Scientist: The target is a bacterial glutaredoxin domain-containing protein: MKHIIVYVKTGCPWCIGVTNLLKEKGVAHEERNVTQNKAFMDEMVQKSGQSKAPTLDIDGHILADSDKEQVAAYLGL

The starting binder is this nanobody: QLQLVESGGGLVQAGGSMRLSCAASRNDDIGWIGWHRQAPGKQRELVAKIFRGIPNYADSVKGRFTISRDNTKNTVYLQMNSLKVEDTAVYYCAAVLKYTYEEYWGQGTQVTVSS

Backbone model:
């Protein structure tokens, strides 16, 4: 079972697309909102070198500036 | 507006060394600065960075690459030693501002490692 963190911004349509995909497929994940928590924003930037959401950390593999199609392809959904 | 300009790329033989430079138009408010690379047909990957003054490296380059920063010249360097054909890529300098989180990228510099 993969450990998945999804860094999201408030009101971000691509973020909603990714989190809805994961919920629909029954994939467990943790959402970290970077808009309302500077520590989570710093964490996303540290991991990805980018300030764009959504960014996923999938067992240490970073998918930065992603969308639901890229996430589905990586996870085989 | 921050501008980043890479230089130092080119052709080098396997086992050789090369130093890339990234000149920034200013150095205030930079919280993260580092290098990504993208080989043909592959996704861009983080290579090396300085975040809160601390350097860090991708596993694939640890022990071979060194990132350093000269604040008097607003320049970040990537020293690449023991180069492999697999290091062939376009190398991009990138920065993220520490308060606004605005993201800036250079135009890229080609590094080609021949066997």
């Amino acid at each position: 079972m993969k450990h998945i963190i999804v860094y999201v911004k408030t009101g971000c349509p691509w973020c909603i697309g990714v989190t809805n995909l994961l919920k629909e497929k029954g994939v467990a994940h943790e959402e970290r909102n970077v808009t309302q928590n500077k520590a989570f924003m710093d964490e996303m930037v540290q991991k990805s070198g980018q300030s764009k959401a959504p960014t996923l950390d999938i067992d240490g593999h970073i998918l930065a500036d992603s969308d639901k199609e890229q996430v589905a392809a990586y996870l085989g959904l | 507006q921050l501008q980043l300009v890479e230089s130092g790329g080119g052709l080098v033989q396997a086992g050789g060394s090369m130093r890339l430079s990234c000149a920034a138009s200013r150095n205030d408010d930079i919280g993260w600065i580092g290098w990504h690379r993208q080989a043909p047909g592959k996704q861009r990957e983080l290579v090396a960075k300085i975040f809160r003054g601390i350097p860090n490296y991708a596993d694939s380059v640890k022990g071979r690459f060194t990132i350093s920063r000269d604040n008097t010249k607003n320049t970040v360097y990537l020293q690449m030693n023991s180069l492999k054909v697999e290091d062939t890529a376009v190398y991009y300098c990138a920065a993220v501002l520490k308060y606004t989180y605005e993201e800036y990228w250079g135009q890229g510099t080609q590094v080609t490692v021949s066997s």

How does it sit, numbering each chain sequentially?

Colleague: Against a target helix and the following loop. The binder's W32 in CDR1 and V96 and Y101 in CDR3 surround target V45. CDR2 meets target D42 and Q46, while the binder's E103 and framework W105 lie against target Q50. These structures and all shifts in binding are computed, not measured.

Scientist: The binder's Y101 hydrogen-bonds to target K38 and D42, lies against K38, M41 and V45, and bonds through its backbone to S51. Tell me what Y101->L does to affinity.

Colleague: Lowers it, in the prediction, and no reliable pose emerges. Leucine lacks both ring and hydroxyl, which probably anchor CDR3 to the helix.

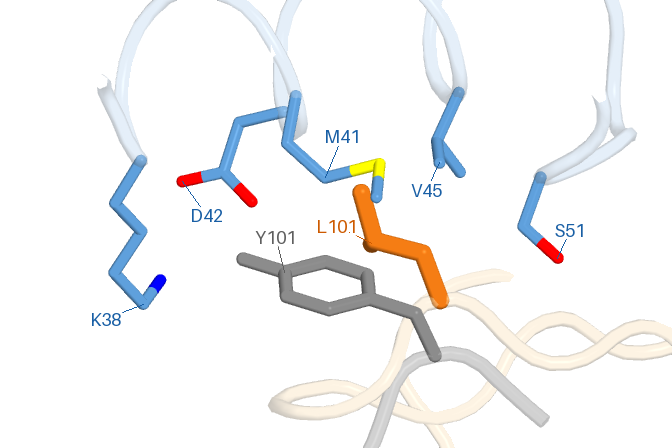
Y101->L overlaid on the earlier pose, with the old side chain gray, the new orange, and target K38, M41, D42, V45 and S51 blue. Each close-up shows one of several predicted models, with close polar atoms joined by dashes; the discussion ignores those that don't recur across predictions.

Scientist: The binder's W32, K49 and E103 hydrogen-bond to the target backbone at V45, Q46 and S51, respectively. Would W32->N, K49->Q and E103->N together bind weaker or stronger?

Colleague: Weaker, the model suggests, with the placement uncertain. These shorter polar side chains may not reach those backbone partners.

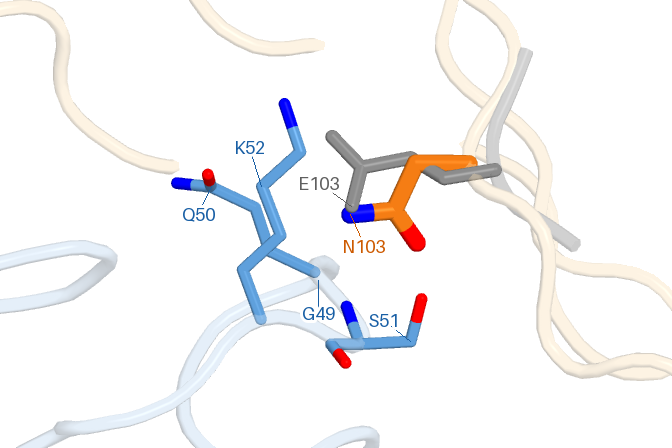
E103->N on the earlier pose, near target Q50, S51 and K52.

Scientist: In CDR3, K98 grazes target K38, while Y101 holds the helix and E103 the loop. Explain what K98->S, Y101->N and E103->A do to binding.

Colleague: They impair predicted binding and leave no clear pose. CDR3 plausibly loses its hold on both surfaces.

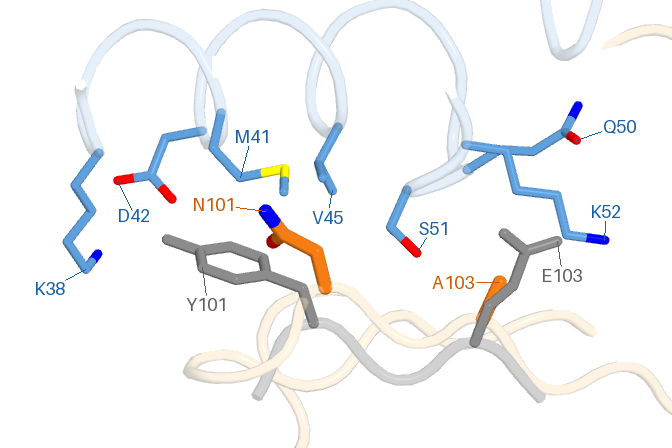
Y101->N and E103->A on the earlier pose, near target K38, V45 and S51.

Scientist: CDR2's R52 forms a salt bridge with target D42, also a partner of Y101. Classify the effect of R52->F with Y101->N on binding.

Colleague: A predicted decrease, without a dependable pose. Phenylalanine cannot pair with a charge, and asparagine is probably too short to replace tyrosine.

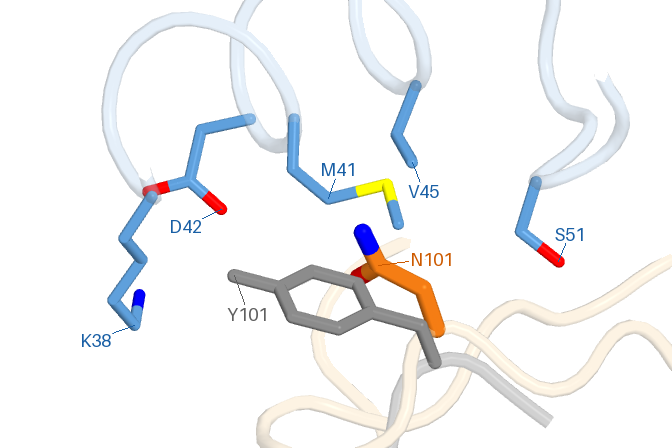
Y101->N on the earlier pose, near target K38, D42 and V45.

Scientist: The binder's V96 touches target V45, and E103 meets Q50 and S51. What do V96->I and E103->R do to affinity?

Colleague: They lower computed affinity, and the pose is unresolved. Arginine might repel target K52, or isoleucine might crowd V45.

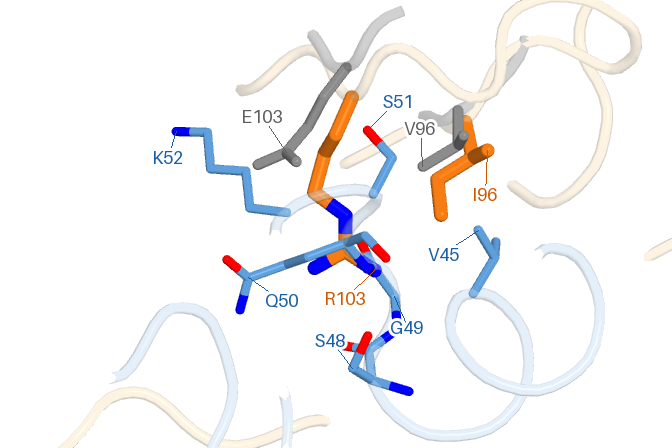
V96->I and E103->R on the earlier pose, near target V45, Q50 and K52.

Scientist: The binder's W32 and Y101 flank target V45, and F51 rests on Q46. Would W32->L, F51->L and Y101->L bind weaker or stronger?

Colleague: Weaker is the prediction, with no trustworthy placement. Y101->L was unfavorable alone, so this says little about the other two.

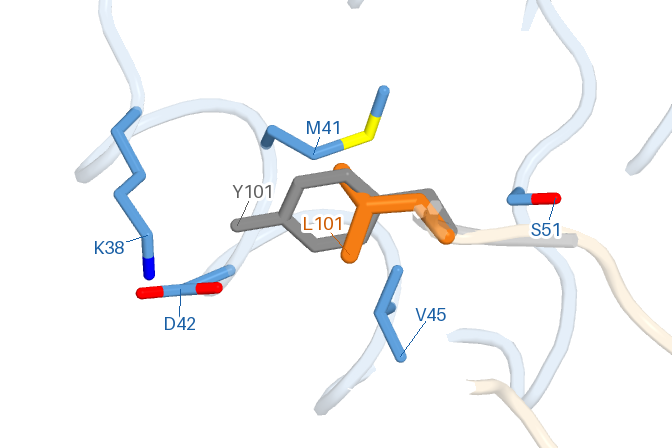
Y101->L on the earlier pose, near target M41 and V45.

Scientist: Still in the starting design, W32 covers target V45 and G49 and hydrogen-bonds to V45's backbone. Explain what W32->F does.

Colleague: It greatly enhances predicted binding. Phenylalanine keeps both packing contacts without the hydrogen bond, suggesting that a smaller ring fits better where helix meets loop. This becomes the working design.

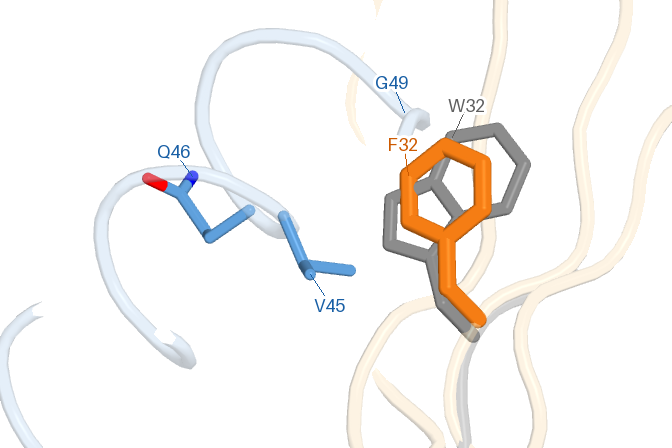
W32->F beside target V45, Q46 and G49.

Scientist: The binder's F32 now covers target V45 and G49, while R52 pairs with D42 but lies near the positive K38. How would you classify F32->L with R52->L?

Colleague: Predicted binding is about unchanged, so neither is kept. L32 retains the packing, and L52 has no stable partner. The binder's H36, L46 and K49 gain packing against target Q50, G49 and Q46, respectively. That, with less repulsion, may offset the lost salt bridge.

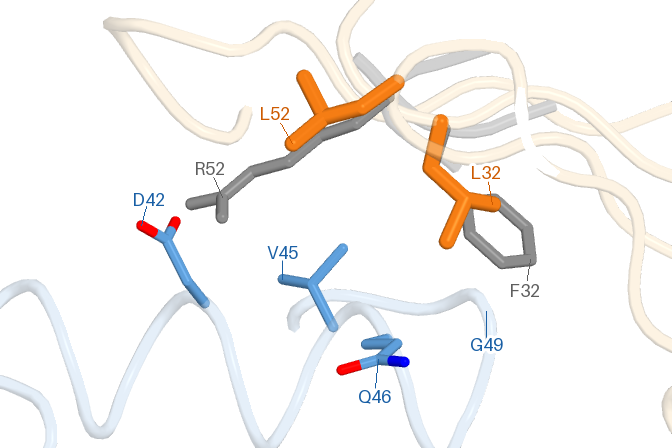
F32->L and R52->L beside target D42, V45 and G49.

Scientist: The binder's F51 lies against target D42 and Q46, R52 pairs with D42, and K98 brushes K38. Tell me what F51->L, R52->W and K98->Q do to affinity.

Colleague: They lower it in the model. L51 reaches only Q46, W52 makes no lasting contact, and Q98 still just brushes K38. Loosening CDR2's hold on D42 is the likely cost.

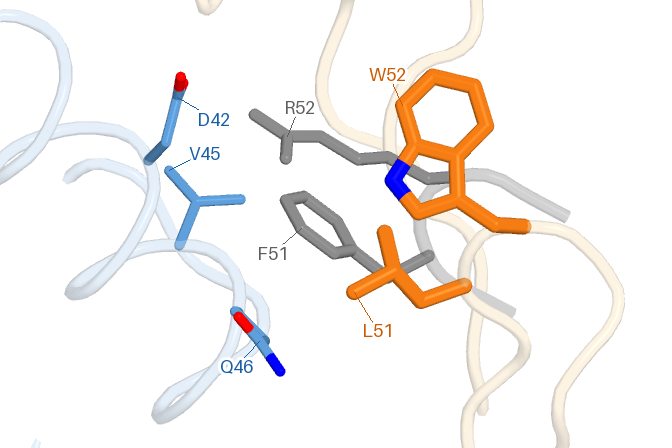
F51->L and R52->W beside target D42 and Q46.

Scientist: In the working design, E103 touches target Q50, hydrogen-bonds to S51 and forms a salt bridge with K52, while F32 covers V45 and G49. Would F32->L with E103->D bind weaker or stronger?

Colleague: Stronger, by prediction, and both carry forward. L32 keeps its packing, while D103 retains only the salt bridge. Framework H36 gains a hydrogen bond to target G49's backbone, and the binder's L46 and K49 settle against target G49 and Q46. Smaller side chains may let the framework approach, though this trial isolates neither change.

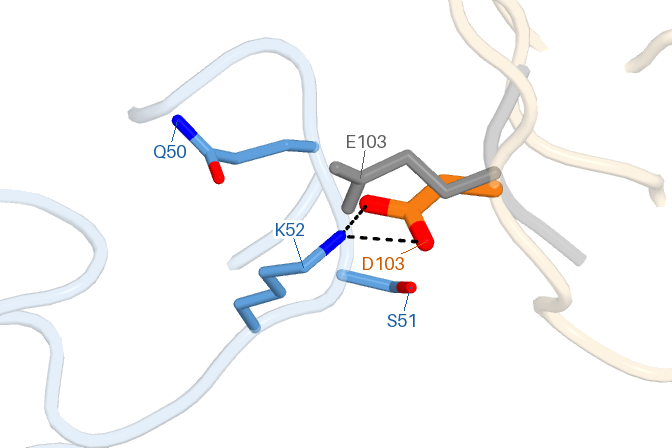
E103->D beside target Q50, S51 and K52.

Scientist: The binder's D103 pairs with target K52, and Y101 spans the helix from K38 to V45. Explain what Y101->N and D103->N do.

Colleague: They severely impair modelled binding, leaving no convincing pose. Removing the ring and the charge probably releases two attachment points at once.

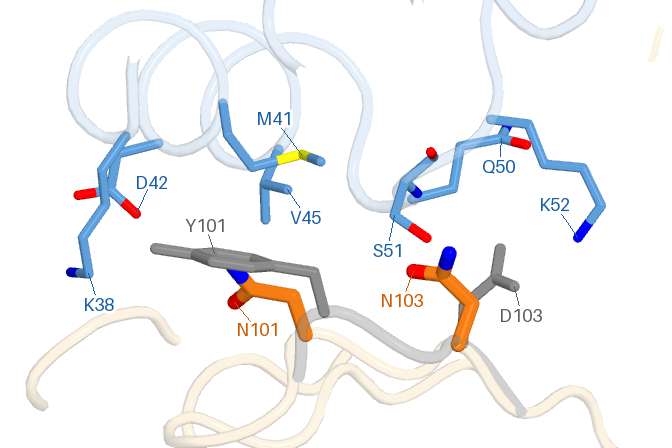
Y101->N and D103->N on the earlier pose, near target K38, V45 and K52.

Scientist: The binder's G31, in CDR1, and K98 currently lack stable contacts, while L32 touches target V45 and G49. Classify G31->L, L32->F and K98->D.

Colleague: Predicted binding increases, and all three enter the working design. L31 joins F32 on V45, and D98 forms a salt bridge with target K38, despite the negative D42 nearby. The binder's F51, Y99 and D103 gain contacts with target D42, K38 and S51, respectively, while the recent gains at H36, L46 and K49 disappear. Extra nonpolar cover and charge pairing could both contribute.

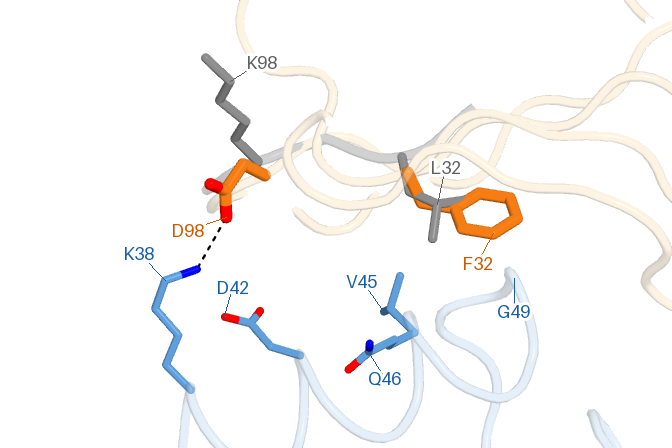
L32->F and K98->D beside target K38, D42, V45 and G49.

Scientist: The binder's L31 touches target V45, and F51 spans D42, V45 and Q46. What do L31->F and F51->I do to affinity?

Colleague: They sharply lower predicted affinity. F31 reaches all three target residues, while I51 keeps only Q46. The binder's H36 and Y101 also gain contacts with target G49 and K38. A ring at 31 may be no substitute for one at 51, but the contacts don't explain so large a drop.

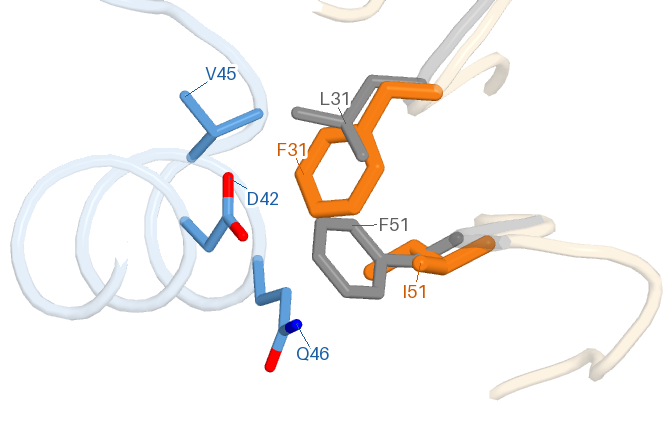
L31->F and F51->I beside target D42, V45 and Q46.

Scientist: The binder's F32, V96 and Y101 all touch target V45. Would F32->N, V96->Y and Y101->E bind weaker or stronger?

Colleague: Far weaker, the model predicts, with no settled pose. Polar replacements and added bulk probably disrupt the nonpolar cluster around V45, and glutamate may repel target D42.

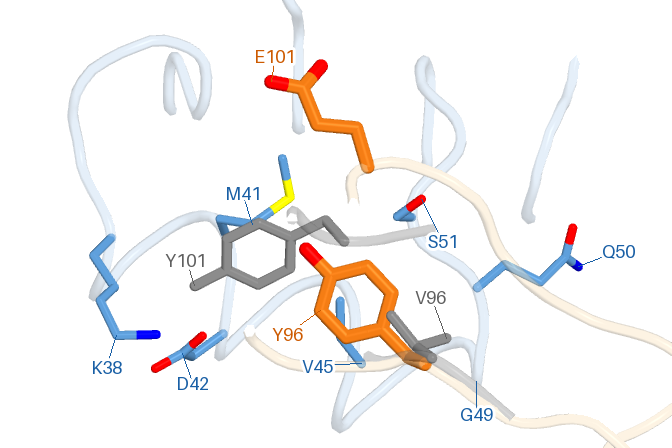
Y101->E and V96->Y on the earlier pose, near target D42, V45 and Q50.

Scientist: The binder's F51 lies across target D42, V45 and Q46. Explain what F51->Y alone does.

Colleague: It impairs predicted binding. Tyrosine touches only Q46, perhaps because accommodating its hydroxyl shifts the ring off the other two.

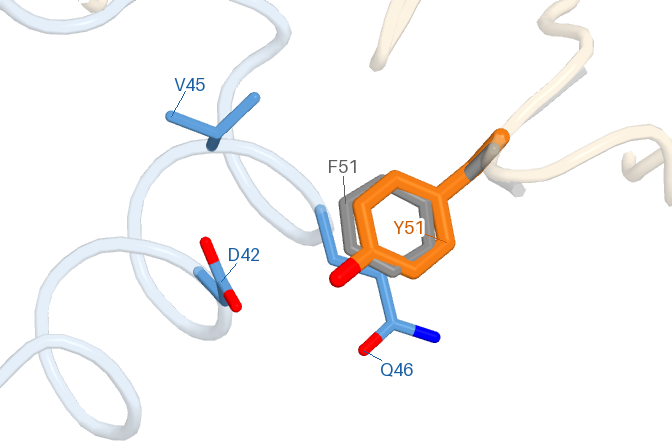
F51->Y beside target D42, V45 and Q46.

Scientist: The binder's L31 and F51 share target V45, while D103 touches Q50 and hydrogen-bonds to S51. Classify L31->Y, F51->H and D103->E.

Colleague: A large decrease in computed binding, with the new contacts uncertain. More polar rings may suit V45 poorly, and the longer acid may misalign with S51.

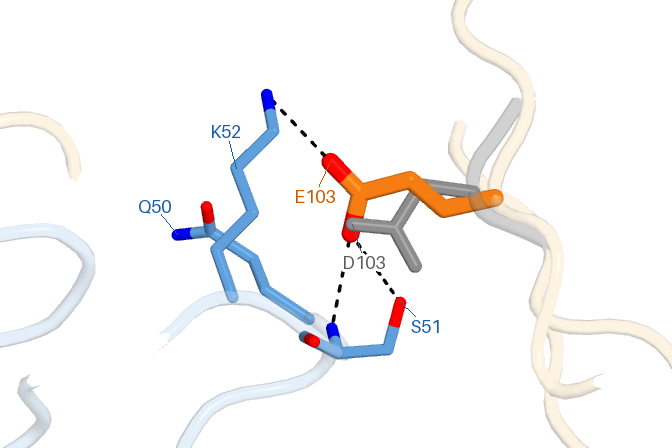
D103->E beside target Q50, S51 and K52.

Scientist: The binder's F32 covers target V45 and G49, F51 lies along the helix, and D98 pairs with K38. Tell me what F32->W, F51->H and D98->Y do to affinity.

Colleague: They lower it greatly in the prediction, and no pose is dependable. Tryptophan was already less favorable at 32, but a more polar ring at 51 and the lost charge could add to the cost.

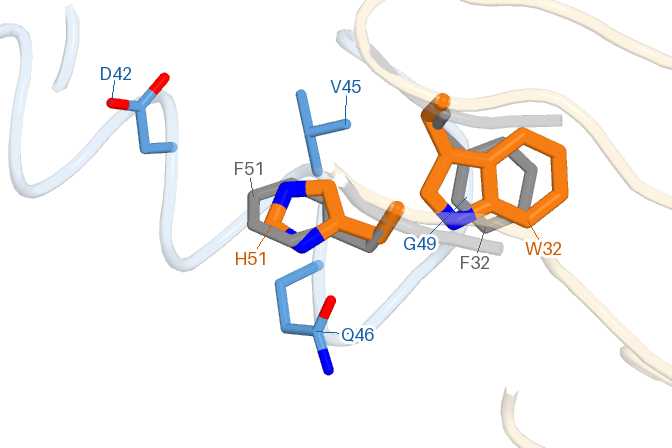
F51->H and F32->W beside target D42, V45, Q46 and G49.

Scientist: Which design comes out best overall?

Colleague: The one carrying G31->L, W32->F, K98->D and E103->D. It has a confidently modelled interface and is predicted to bind far better than the start: QLQLVESGGGLVQAGGSMRLSCAASRNDDILFIGWHRQAPGKQRELVAKIFRGIPNYADSVKGRFTISRDNTKNTVYLQMNSLKVEDTAVYYCAAVLDYTYEDYWGQGTQVTVSS

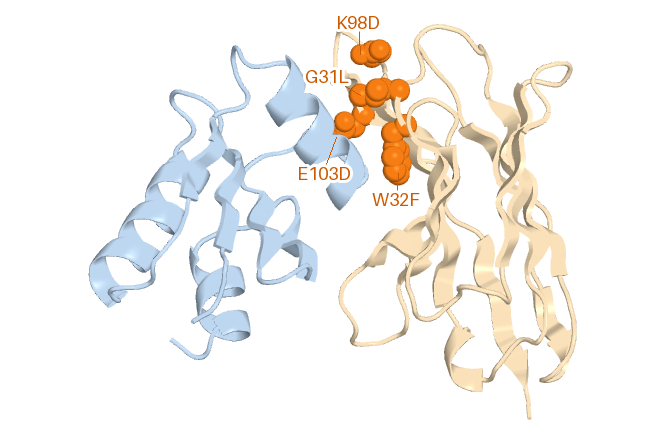
The final complex, with the target pale blue, the binder pale orange, and side chains differing from the start as orange spheres.

Scientist: What does this target want from a binder?

Colleague: The predictions favor nonpolar cover around target V45, supplied by the binder's L31, F32, F51, V96 and Y101. Single changes support phenylalanine over tryptophan at 32, phenylalanine over tyrosine at 51, and tyrosine over leucine at 101. Leucine also seems tolerated at 32.

Around that core, they favor polar partners: binder D98 for target K38, R52 for target D42, and D103 for target S51. These positions, like 31, only changed alongside others, so their individual worth is less certain. The predictions argue against enlarging the rings at 32 and 51, putting polar groups against target V45, and replacing the binder's Y101, since every variant without it fares worse.